# Reading a nanobody interface with a Bordetella DUF3806 protein

The starting design is a 112-residue nanobody that sits against a DUF3806 domain-containing protein from Bordetella, mainly through its CDR2 loop. All structures and binding effects described here come from computation rather than measurement.

Target sequence: MDPKIEALSPAEQQLLDDQFAHADELVQSHTRKPLDGSHEDLVALQRLLDTKTIEPEAQYTLESLGVAFGRVFTKQFPAYHWCMVEDEFGRDPAVQYKQTSLLVFPSQMLLKRVEERTPFTVPGLYEEMRIQLDDIRNEHFPGE

Starting nanobody: EVQLVESGGGLVQAGGSLRLSCVASGITDDGYRLAWYRQPPGNERDWVATINIFFAVQADSVKGRFTVSRDNAKNTLYLQMNSLEPEDTATYYCWDRKSKIWGQGTLVTVSS

The two are predicted to dock like this:
Amino acid sequence: MDPKIEALSPAEQQLLDDQFAHADELVQSHTRKPLDGSHEDLVALQRLLDTKTIEPEAQYTLESLGVAFGRVFTKQFPAYHWCMVEDEFGRDPAVQYKQTSLLVFPSQMLLKRVEERTPFTVPGLYEEMRIQLDDIRNEHFPGE
Amino acid sequence: EVQLVESGGGLVQAGGSLRLSCVASGITDDGYRLAWYRQPPGNERDWVATINIFFAVQADSVKGRFTVSRDNAKNTLYLQMNSLEPEDTATYYCWDRKSKIWGQGTLVTVSS
């Protein structure tokens, strides 16, 4: 099956909104400040993870934190937008650079790091992602 | 030391599919970029796709037909090639950006 990059359906947008609300609720229970898409959200996500109250197996919760992580990125860089990617392995949310094939999968970024028990900080992961995306864009999409 | 070994190349008719694999050893950093390049007969190597833990991206010439993926547990990079055309005939190479190491390549021939 050829891969497809498609706009979010209304149901898919609602799913992402629900995941963001889930992340927001958890963060507020620990910080008393709502998520707003600013860089401060990265620190709030870090503080939540530092509590060690989220089980490594909590896939929906960790994916929801990844959605919140991704929203900081799309708010900072409007050339990136949410989409759905469908291929032979399934249909997953992603963030696409303009109309290119450059795809980011924020829902899995925190999940995989927690699952693998790899040391990281949320702000550090965000900065490394930004640098890597700048490099690949400049390398293969100069002038975009 | 980084070593990259490609496999899965062969002869296929136009419209067909192949899945290439690149087994990587010596990759120690999860920020590594692994890439596919291809060299058509008599031509230079052309970039095909790149992937790491943050992103996946393919060249415009293969967008919508090829998918790059990675299995971290097996340290393996994949290239799923669908809707193959004779113009896709090339030796396909795996490349690690950090070490600058190339694999030895796997030949794909697409017949009309």
């Amino acid at each position: 099956m050829d891969p497809k990059i498609e706009a979010l359906s209304p149901a898919e947008q609602q799913l992402l909104d629900d995941q963001f609300a889930h992340a927001d609720e958890l963060v507020q229970s620990h910080t008393r400040k709502p998520l707003d898409g600013s860089h401060e959200d990265l620190v709030a996500l870090q503080r939540l993870l530092d509590t060690k109250t989220i089980e490594p197996e909590a896939q929906y919760t960790l994916e929801s934190l990844g959605v919140a992580f991704g929203r900081v990125f799309t708010k900072q860089f409007p050339a990136y937008h949410w989409c759905m990617v469908e291929d032979e392995f399934g249909r997953d949310p992603a963030v696409q650079y303009k109309q290119t094939s450059l795809l980011v999968f924020p829902s899995q970024m925190l999940l995989k790091r927690v699952e693998e028990r790899t040391p990281f900080t949320v702000p550090g992961l965000y900065e490394e992602m930004r640098i890597q995306l700048d490099d690949i864009r400049n390398e293969h999409f100069p002038g975009e | 030391e980084v070593q990259l070994v490609e496999s899965g190349g062969g002869l296929v008719q136009a419209g067909g599919s192949l899945r290439l694999s690149c087994v990587a050893s010596g990759i120690t950093d999860d920020g590594y970029r692994l890439a596919w390049y291809r060299q058509p007969p008599g031509n230079e190597r052309d970039w095909v796709a790149t992937i790491n833990i943050f992103f996946a991206v393919q060249a415009d010439s293969v967008k919508g037909r090829f998918t790059v993926s990675r299995d971290n547990a097996k340290n393996t990079l994949y290239l799923q090639m669908n809707s193959l055309e004779p113009e896709d005939t090339a030796t396909y190479y795996c490349w690690d950006r950090k070490s600058k190491i190339w694999g030895q390549g796997t030949l794909v021939t697409v017949s009309s």

Numbering runs sequentially along each chain, not by an antibody scheme. Target residues are always labelled as such; all others belong to the nanobody.

In CDR2, Phe54 and Phe55 lie against a largely hydrophobic, mostly helical surface that includes target Met109, Leu125, Met129, Leu133 and Ile136. The backbones of Ala56 and Gln58 hydrogen-bond to a target loop at Leu103 and Ser101. Around them, Asp30 in CDR1 pairs with target Arg113, Arg33 with target Asp135 and Glu139, and Arg97 in CDR3 with target Glu139.

Each candidate is built on the best design so far, called the reference, and compared with it. Substitutions come in pairs, so their individual effects usually remain uncertain.

## CDR2 and its CDR1 neighbours

What happens when R33I + F55E removes one charge and introduces another? Predicted binding is far weaker, and no reliable pose emerges. Arg33 had offered salt bridges that isoleucine cannot make, while Phe55 had rested on target Leu102, Gln132, Leu133 and Ile136. Putting a carboxylate on that greasy surface is a plausible cost, since it must shed water with no positive partner there.

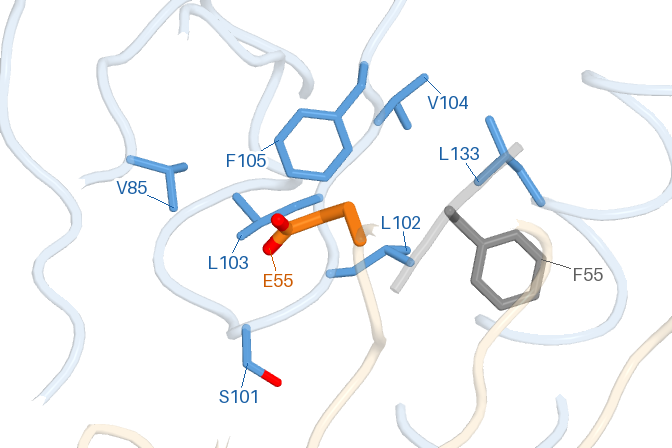
F55E, laid onto the earlier design's pose near target Leu102, Val104 and Leu133, with the old side chain gray, the new one orange and target residues blue. These views use one predicted model apiece and draw its polar contacts as dashes; the discussion ignores those that don't recur across predictions.

How does G31P + F54V fare? It ranks far lower. Phe54 spans target Met109, Leu125, Glu128, Met129 and Gln132, whereas the short valine reaches only target Met129 and Leu133. Proline loses the backbone hydrogen bond from Gly31 to target Gln132, and the Asp30 salt bridge also goes. Both reduced packing and a stiffer CDR1 could contribute.

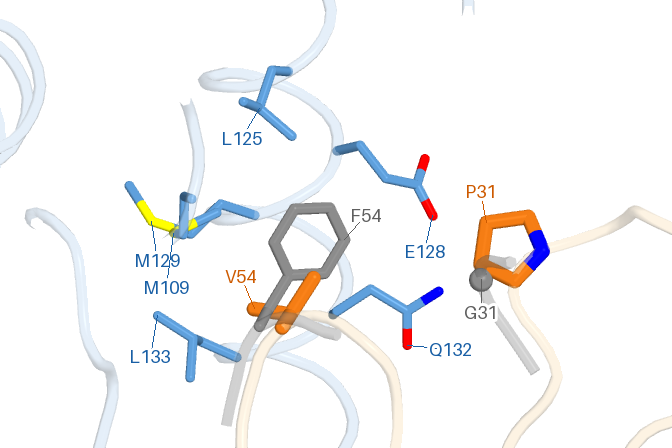
F54V and G31P, with target Met109, Leu125, Met129, Gln132 and Leu133.

What about N52S + A56T in CDR2? The pair is predicted to be beneficial and becomes the reference. Ser52 hydrogen-bonds to target Gln132 as asparagine did, and Thr56 keeps the backbone pairing with target Leu103. These unchanged contacts do not explain the gain, though threonine's preference for an extended backbone might suit such pairing.

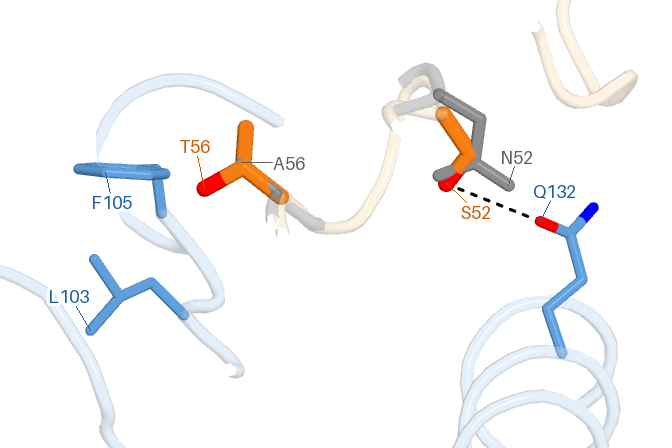
A56T and N52S, with target Leu103, Phe105 and Gln132.

Can the loop take T50P + I53L? This candidate ranks far lower, with no dependable placement on the target. Thr50 lay by target Ile136, and Ile53 only grazed target Met109, Arg113 and Leu125. With so little direct contact at stake, proline may be distorting the approach to the loop, although leucine cannot be cleared.

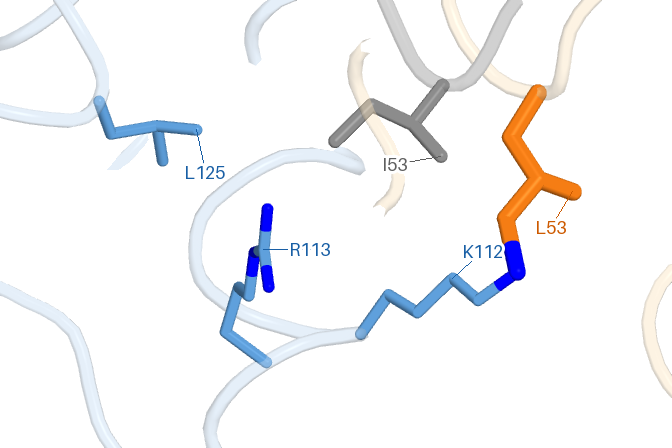
I53L, with target Lys112, Arg113 and Leu125.

Where does F55Y + V57A leave the design? Predicted binding is stronger, and both substitutions are carried forward. Tyr55 keeps the partners of Phe55. Ala57 gives up valine's contact with target Ile136 but still touches target Leu102 and Phe141. Framework Trp47 now reaches target Phe141, Arg97 gains a salt bridge to target Asp135, and Asp30 is no longer close to the like-charged target Glu116. A smaller residue at 57 may let the surfaces settle together.

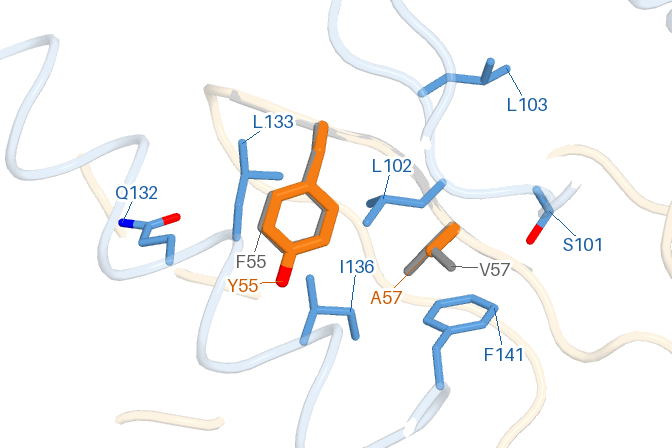
F55Y and V57A, with target Leu102, Gln132, Leu133, Ile136 and Phe141.

Does F54L + A57S preserve that fit? The prediction is strongly deleterious, and the pose becomes too uncertain to interpret. Leucine remains hydrophobic but lacks the broad face that Phe54 lays on target Met109 and Met129. Serine brings a hydroxyl to the nonpolar spot by target Leu102 and Phe141. Either could be responsible.

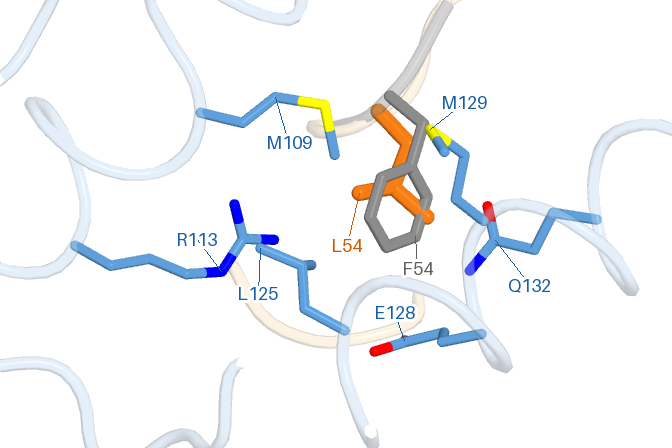
F54L, with target Met109, Leu125, Glu128, Met129 and Gln132.

## The aromatic patch and its charged rim

What follows from a larger ring and one less charge in F54W + R97S? The candidate ranks lower. Trp54 touches the same residues as phenylalanine, while Ser97 loses arginine's salt bridges to target Asp135 and Glu139. Arg33 switches from target Asp135 to Glu139, and both it and Gly31 lose contact with target Gln132. The bulkier ring may be displacing CDR1, but the missing charge could matter too.

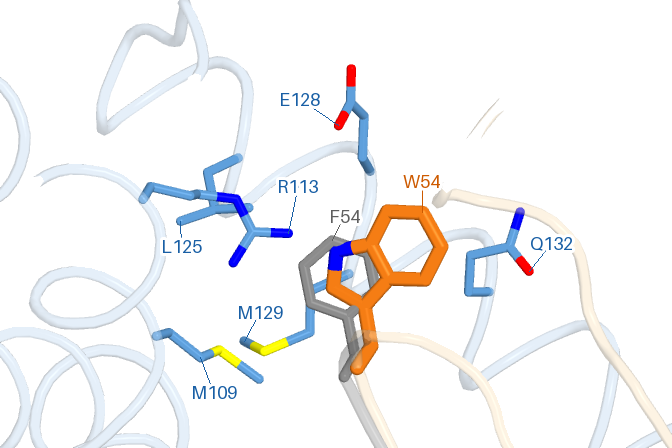
F54W, with target Met109, Leu125, Glu128, Met129 and Gln132.

How does R33K + A57Y compare? Predicted binding is much weaker. Lys33 keeps the charge but only brushes target Asp135 and Glu139, without arginine's salt bridge. Tyr57 adds target Ser101, Ile136 and His140 to alanine's contacts, and framework Asn82 and Ser83 gain hydrogen bonds to the target's N-terminus. Yet Trp47 leaves target Phe141, suggesting that the large ring props the surfaces into a different fit. More contacts need not mean a better design.

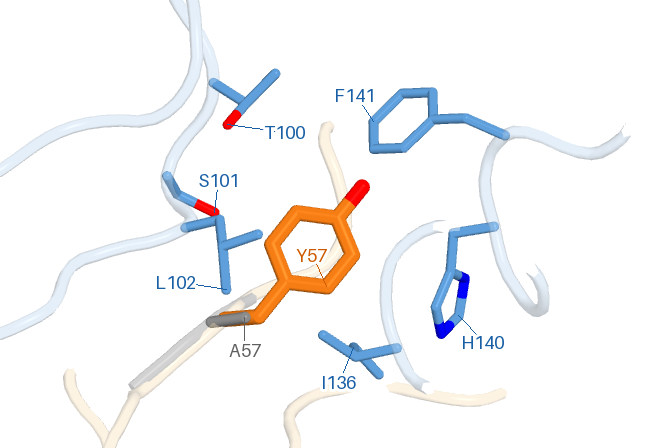
A57Y, with target Ser101, Leu102, Ile136, His140 and Phe141.

What do the two acids of S52D + R97E do? They are predicted to be deleterious together. Glu97 places negative charge near target Glu139, where arginine had made a salt bridge, so repulsion is a likely contributor. Asp52 loses serine's hydrogen bond to target Gln132. CDR1 also loses contacts with target Arg113 and Gln132.

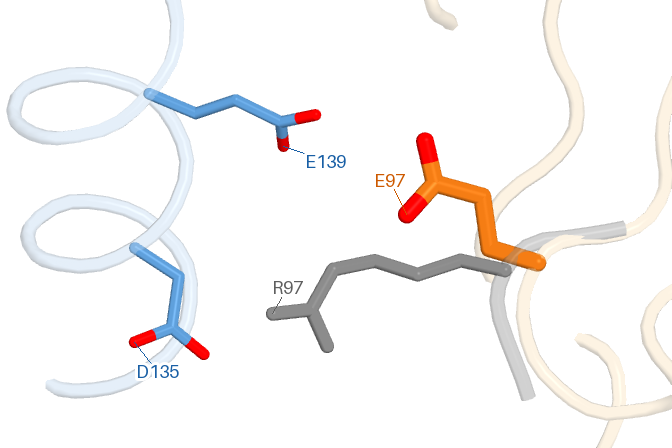
R97E, with target Asp135 and Glu139.

And if that aspartate comes with a different partner, in S52D + Y55Q? The design ranks far lower. Asp52 again hardly reaches target Gln132. Gln55 retains tyrosine's neighbours, adds target Val104 and hydrogen-bonds to the backbone of target Gln132. Arg33 also gains hydrogen bonds to that residue, while Gly31 loses its own. The new polar bonds apparently cannot offset losing the ring, the serine, or both.

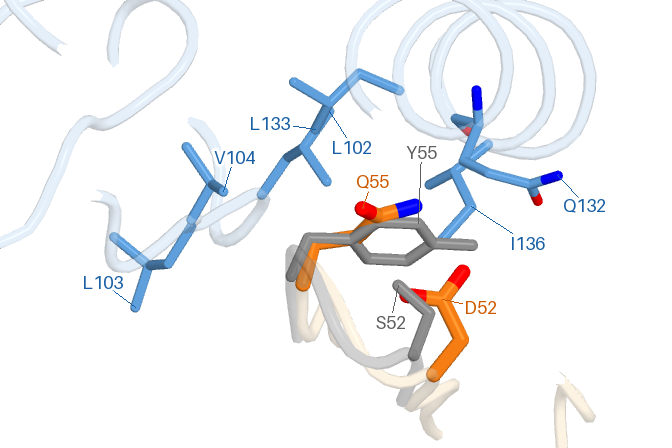
Y55Q and S52D, with target Leu102, Val104, Gln132, Leu133 and Ile136.

Is the conservative-looking F54L + T56S tolerated? Predicted binding falls sharply. Leu54 keeps most of the ring's partners but no longer reaches target Leu125, and Asp30 loses its salt bridge to target Arg113. Ser56 maintains the backbone bond to target Leu103. The contacts point toward poorer filling at 54, though threonine's methyl group is also gone.

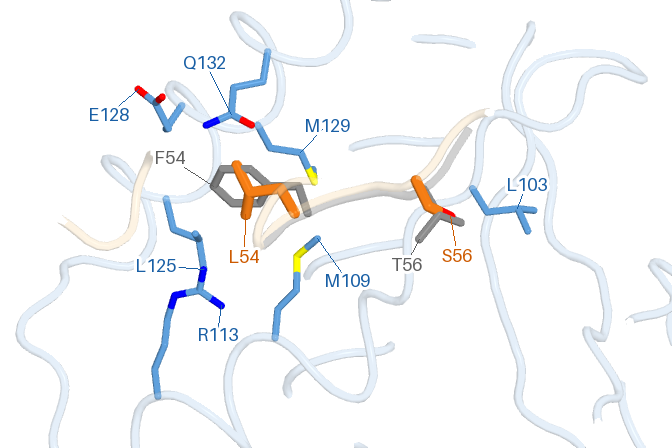
F54L and T56S, with target Leu103, Met109, Leu125 and Met129.

What is the effect of R33V + Y55F? It is predicted to be about neutral, so the reference stays. Phe55 packs where tyrosine did, and Val33 still touches target Gln132. Both Arg33's and Arg97's salt bridges to target Asp135 disappear. Unless opposing effects cancel, neither those bridges nor the tyrosine hydroxyl seems essential.

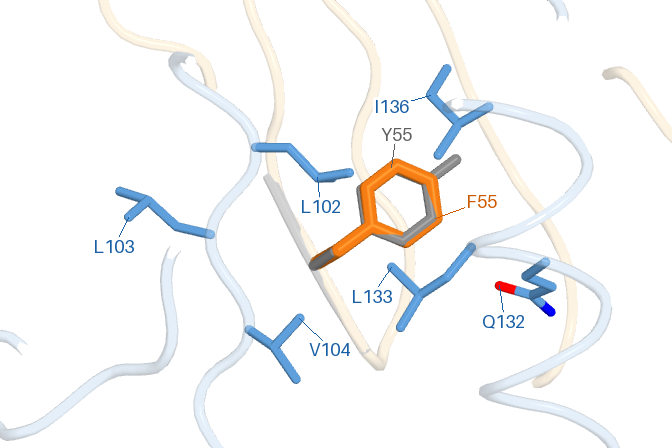
Y55F, with target Leu102, Gln132, Leu133 and Ile136.

Does the same hold for R33I + F54W? This pair ranks lower. Ile33 packs on target Gln132, and Trp54 adds a hydrogen bond to that residue. The salt bridges to target Asp135 and the Gly31 hydrogen bond are lost, while Asp30 approaches target Glu116. Since valine at 33 appeared tolerable, suspicion leans toward tryptophan.

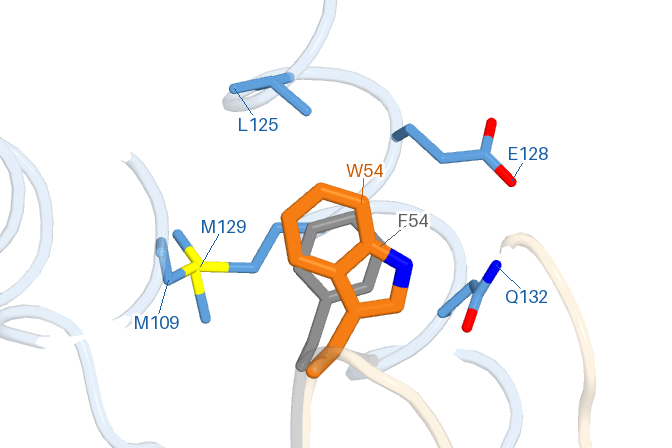
F54W, with target Met109, Leu125, Glu128, Met129 and Gln132.

## The backbone pairing and the residues around it

What comes of replacing the CDR2 threonines through T50N + T56S? Predicted binding is weaker. Asn50 sits more closely against target Ile136 than threonine did, and Ser56 still pairs with target Leu103. The contacts offer no clear cause. Both substitutions remove β-branching, which may help hold an extended backbone.

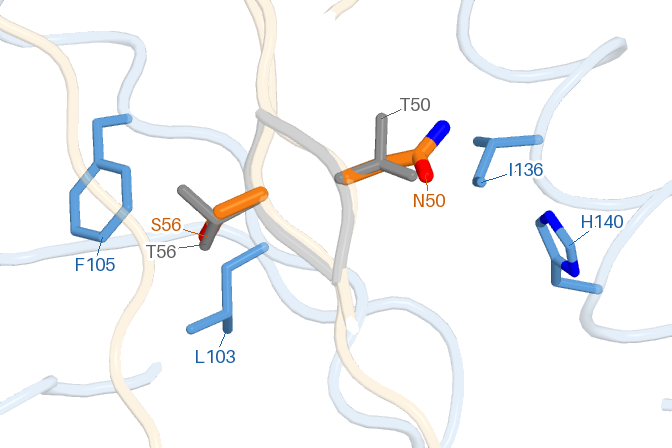
T56S and T50N, with target Leu103, Phe105, Ile136 and His140.

How does F54L + T56P behave? It is predicted to be severely deleterious, with no trustworthy pose. Proline lacks a backbone NH and restricts the chain, which could disrupt Thr56's pairing with target Leu103. However, the other Leu54 candidates also rank far lower, so proline cannot be singled out.

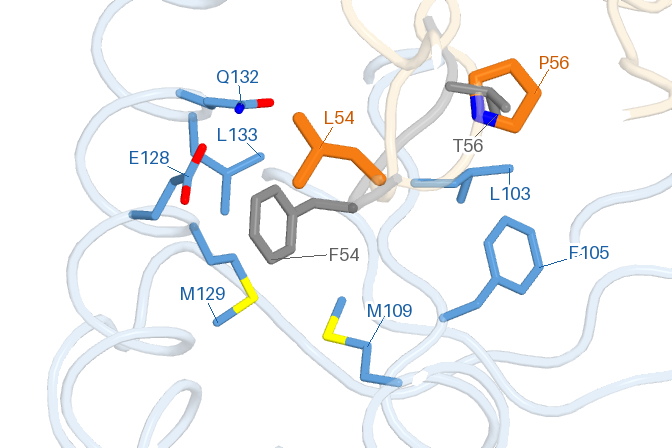
F54L and T56P, laid onto the earlier design's pose, with target Leu103, Phe105, Met109 and Met129.

What do the larger side chains of D30E + T56F bring? The candidate ranks lower. Phe56 keeps the backbone bond and adds packing on target Leu103 and Phe105. Glu30, however, trades aspartate's salt bridge with target Arg113 for contact with target Thr118. Gly31 loses its hydrogen bond, and framework Lys63 lets go of target Gln99 and Ser101. These losses may outweigh the local gain.

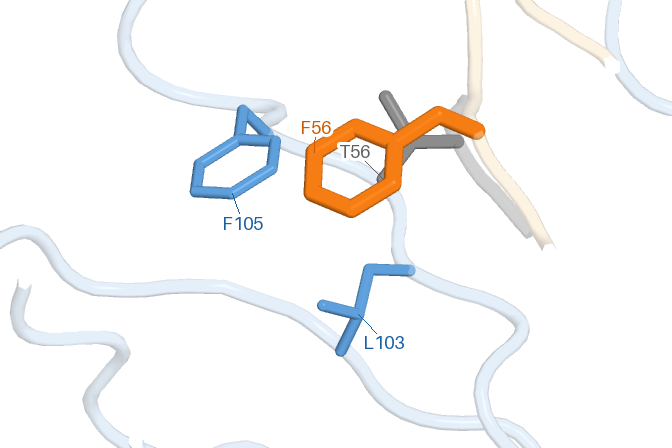
T56F, with target Leu103 and Phe105.

Where does R33I + Q58V land? Predicted binding is stronger, making this the new reference. Val58 keeps glutamine's backbone bond to target Ser101, Ile33 packs on target Gln132, and Asn82 gains a hydrogen bond to the backbone of target Met1. As with R33I + F54W, the Asp135 bridges on the target side and the Gly31 bond are lost, and Asp30 nears target Glu116. The contacts therefore explain little, though valine might steady the extended backbone. Isoleucine's presence here also suggests that Glu55 was the main problem in R33I + F55E.

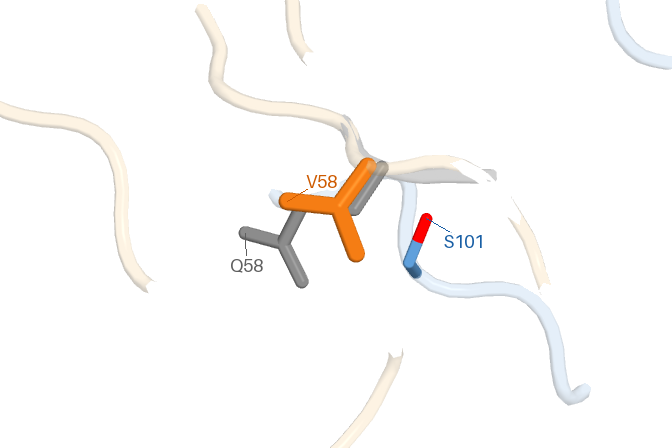
Q58V, with target Ser101.

Can histidine rings serve in F54H + Y55H? This candidate ranks far lower, leaving the reference in place. His54 keeps target Met109, Leu125 and Met129 but loses target Glu128 and Gln132, and Asp30's salt bridge breaks. His55 retains tyrosine's partners and adds target Val104. Smaller, more polar rings probably suit this hydrophobic surface less well.

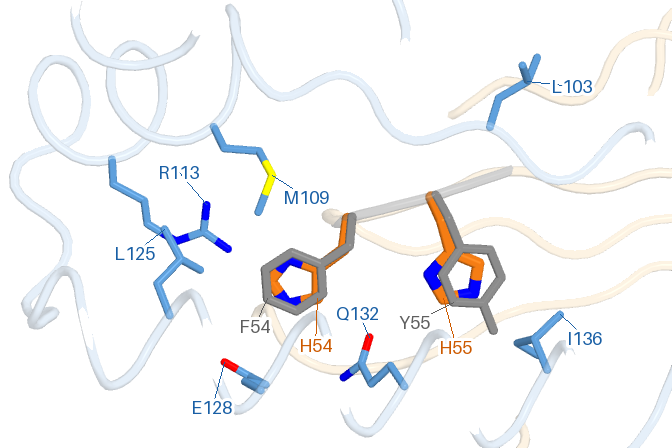
F54H and Y55H, with target Met109, Leu125, Glu128, Gln132 and Ile136.

## What the predictions favor

The best design carries R33I + N52S + F55Y + A56T + V57A + Q58V. It ranks far higher than the start, and its interface is modelled with confidence.

Final nanobody: EVQLVESGGGLVQAGGSLRLSCVASGITDDGYILAWYRQPPGNERDWVATISIFYTAVADSVKGRFTVSRDNAKNTLYLQMNSLEPEDTATYYCWDRKSKIWGQGTLVTVSS

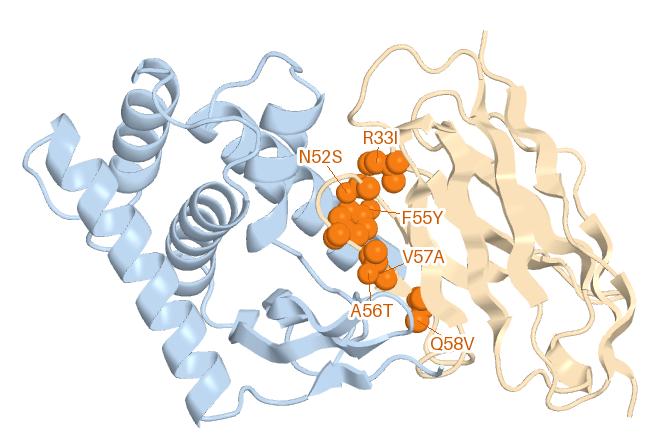
The whole final complex, with the target pale blue, the nanobody pale orange and side chains that differ from the start as orange spheres.

The predictions favor a hydrophobic, aromatic centre in CDR2. Phenylalanine is preferred at 54, against target Met109, Leu125 and Met129; every candidate replacing it ranks lower, although each also carries another substitution. Position 55 suits tyrosine or phenylalanine against target Leu102, Leu133 and Ile136.

Beside these rings, the favored arrangement has serine at 52 bonding to target Gln132, and threonine at 50 by target Ile136. The β-branched Thr56 and Val58 present their backbones to target Leu103 and Ser101. Between them, a small nonpolar Ala57 appears to leave room for Trp47 to meet target Phe141.

At the rim, the predictions favor keeping Asp30 near target Arg113 and Arg97 near target Glu139, while position 33 can be a branched hydrophobic residue. They argue against acids at 52, 55 or 97, polar replacements for the central rings, proline at 31, 50 or 56, and extra bulk at 54, 56 or 57, even when it adds contacts.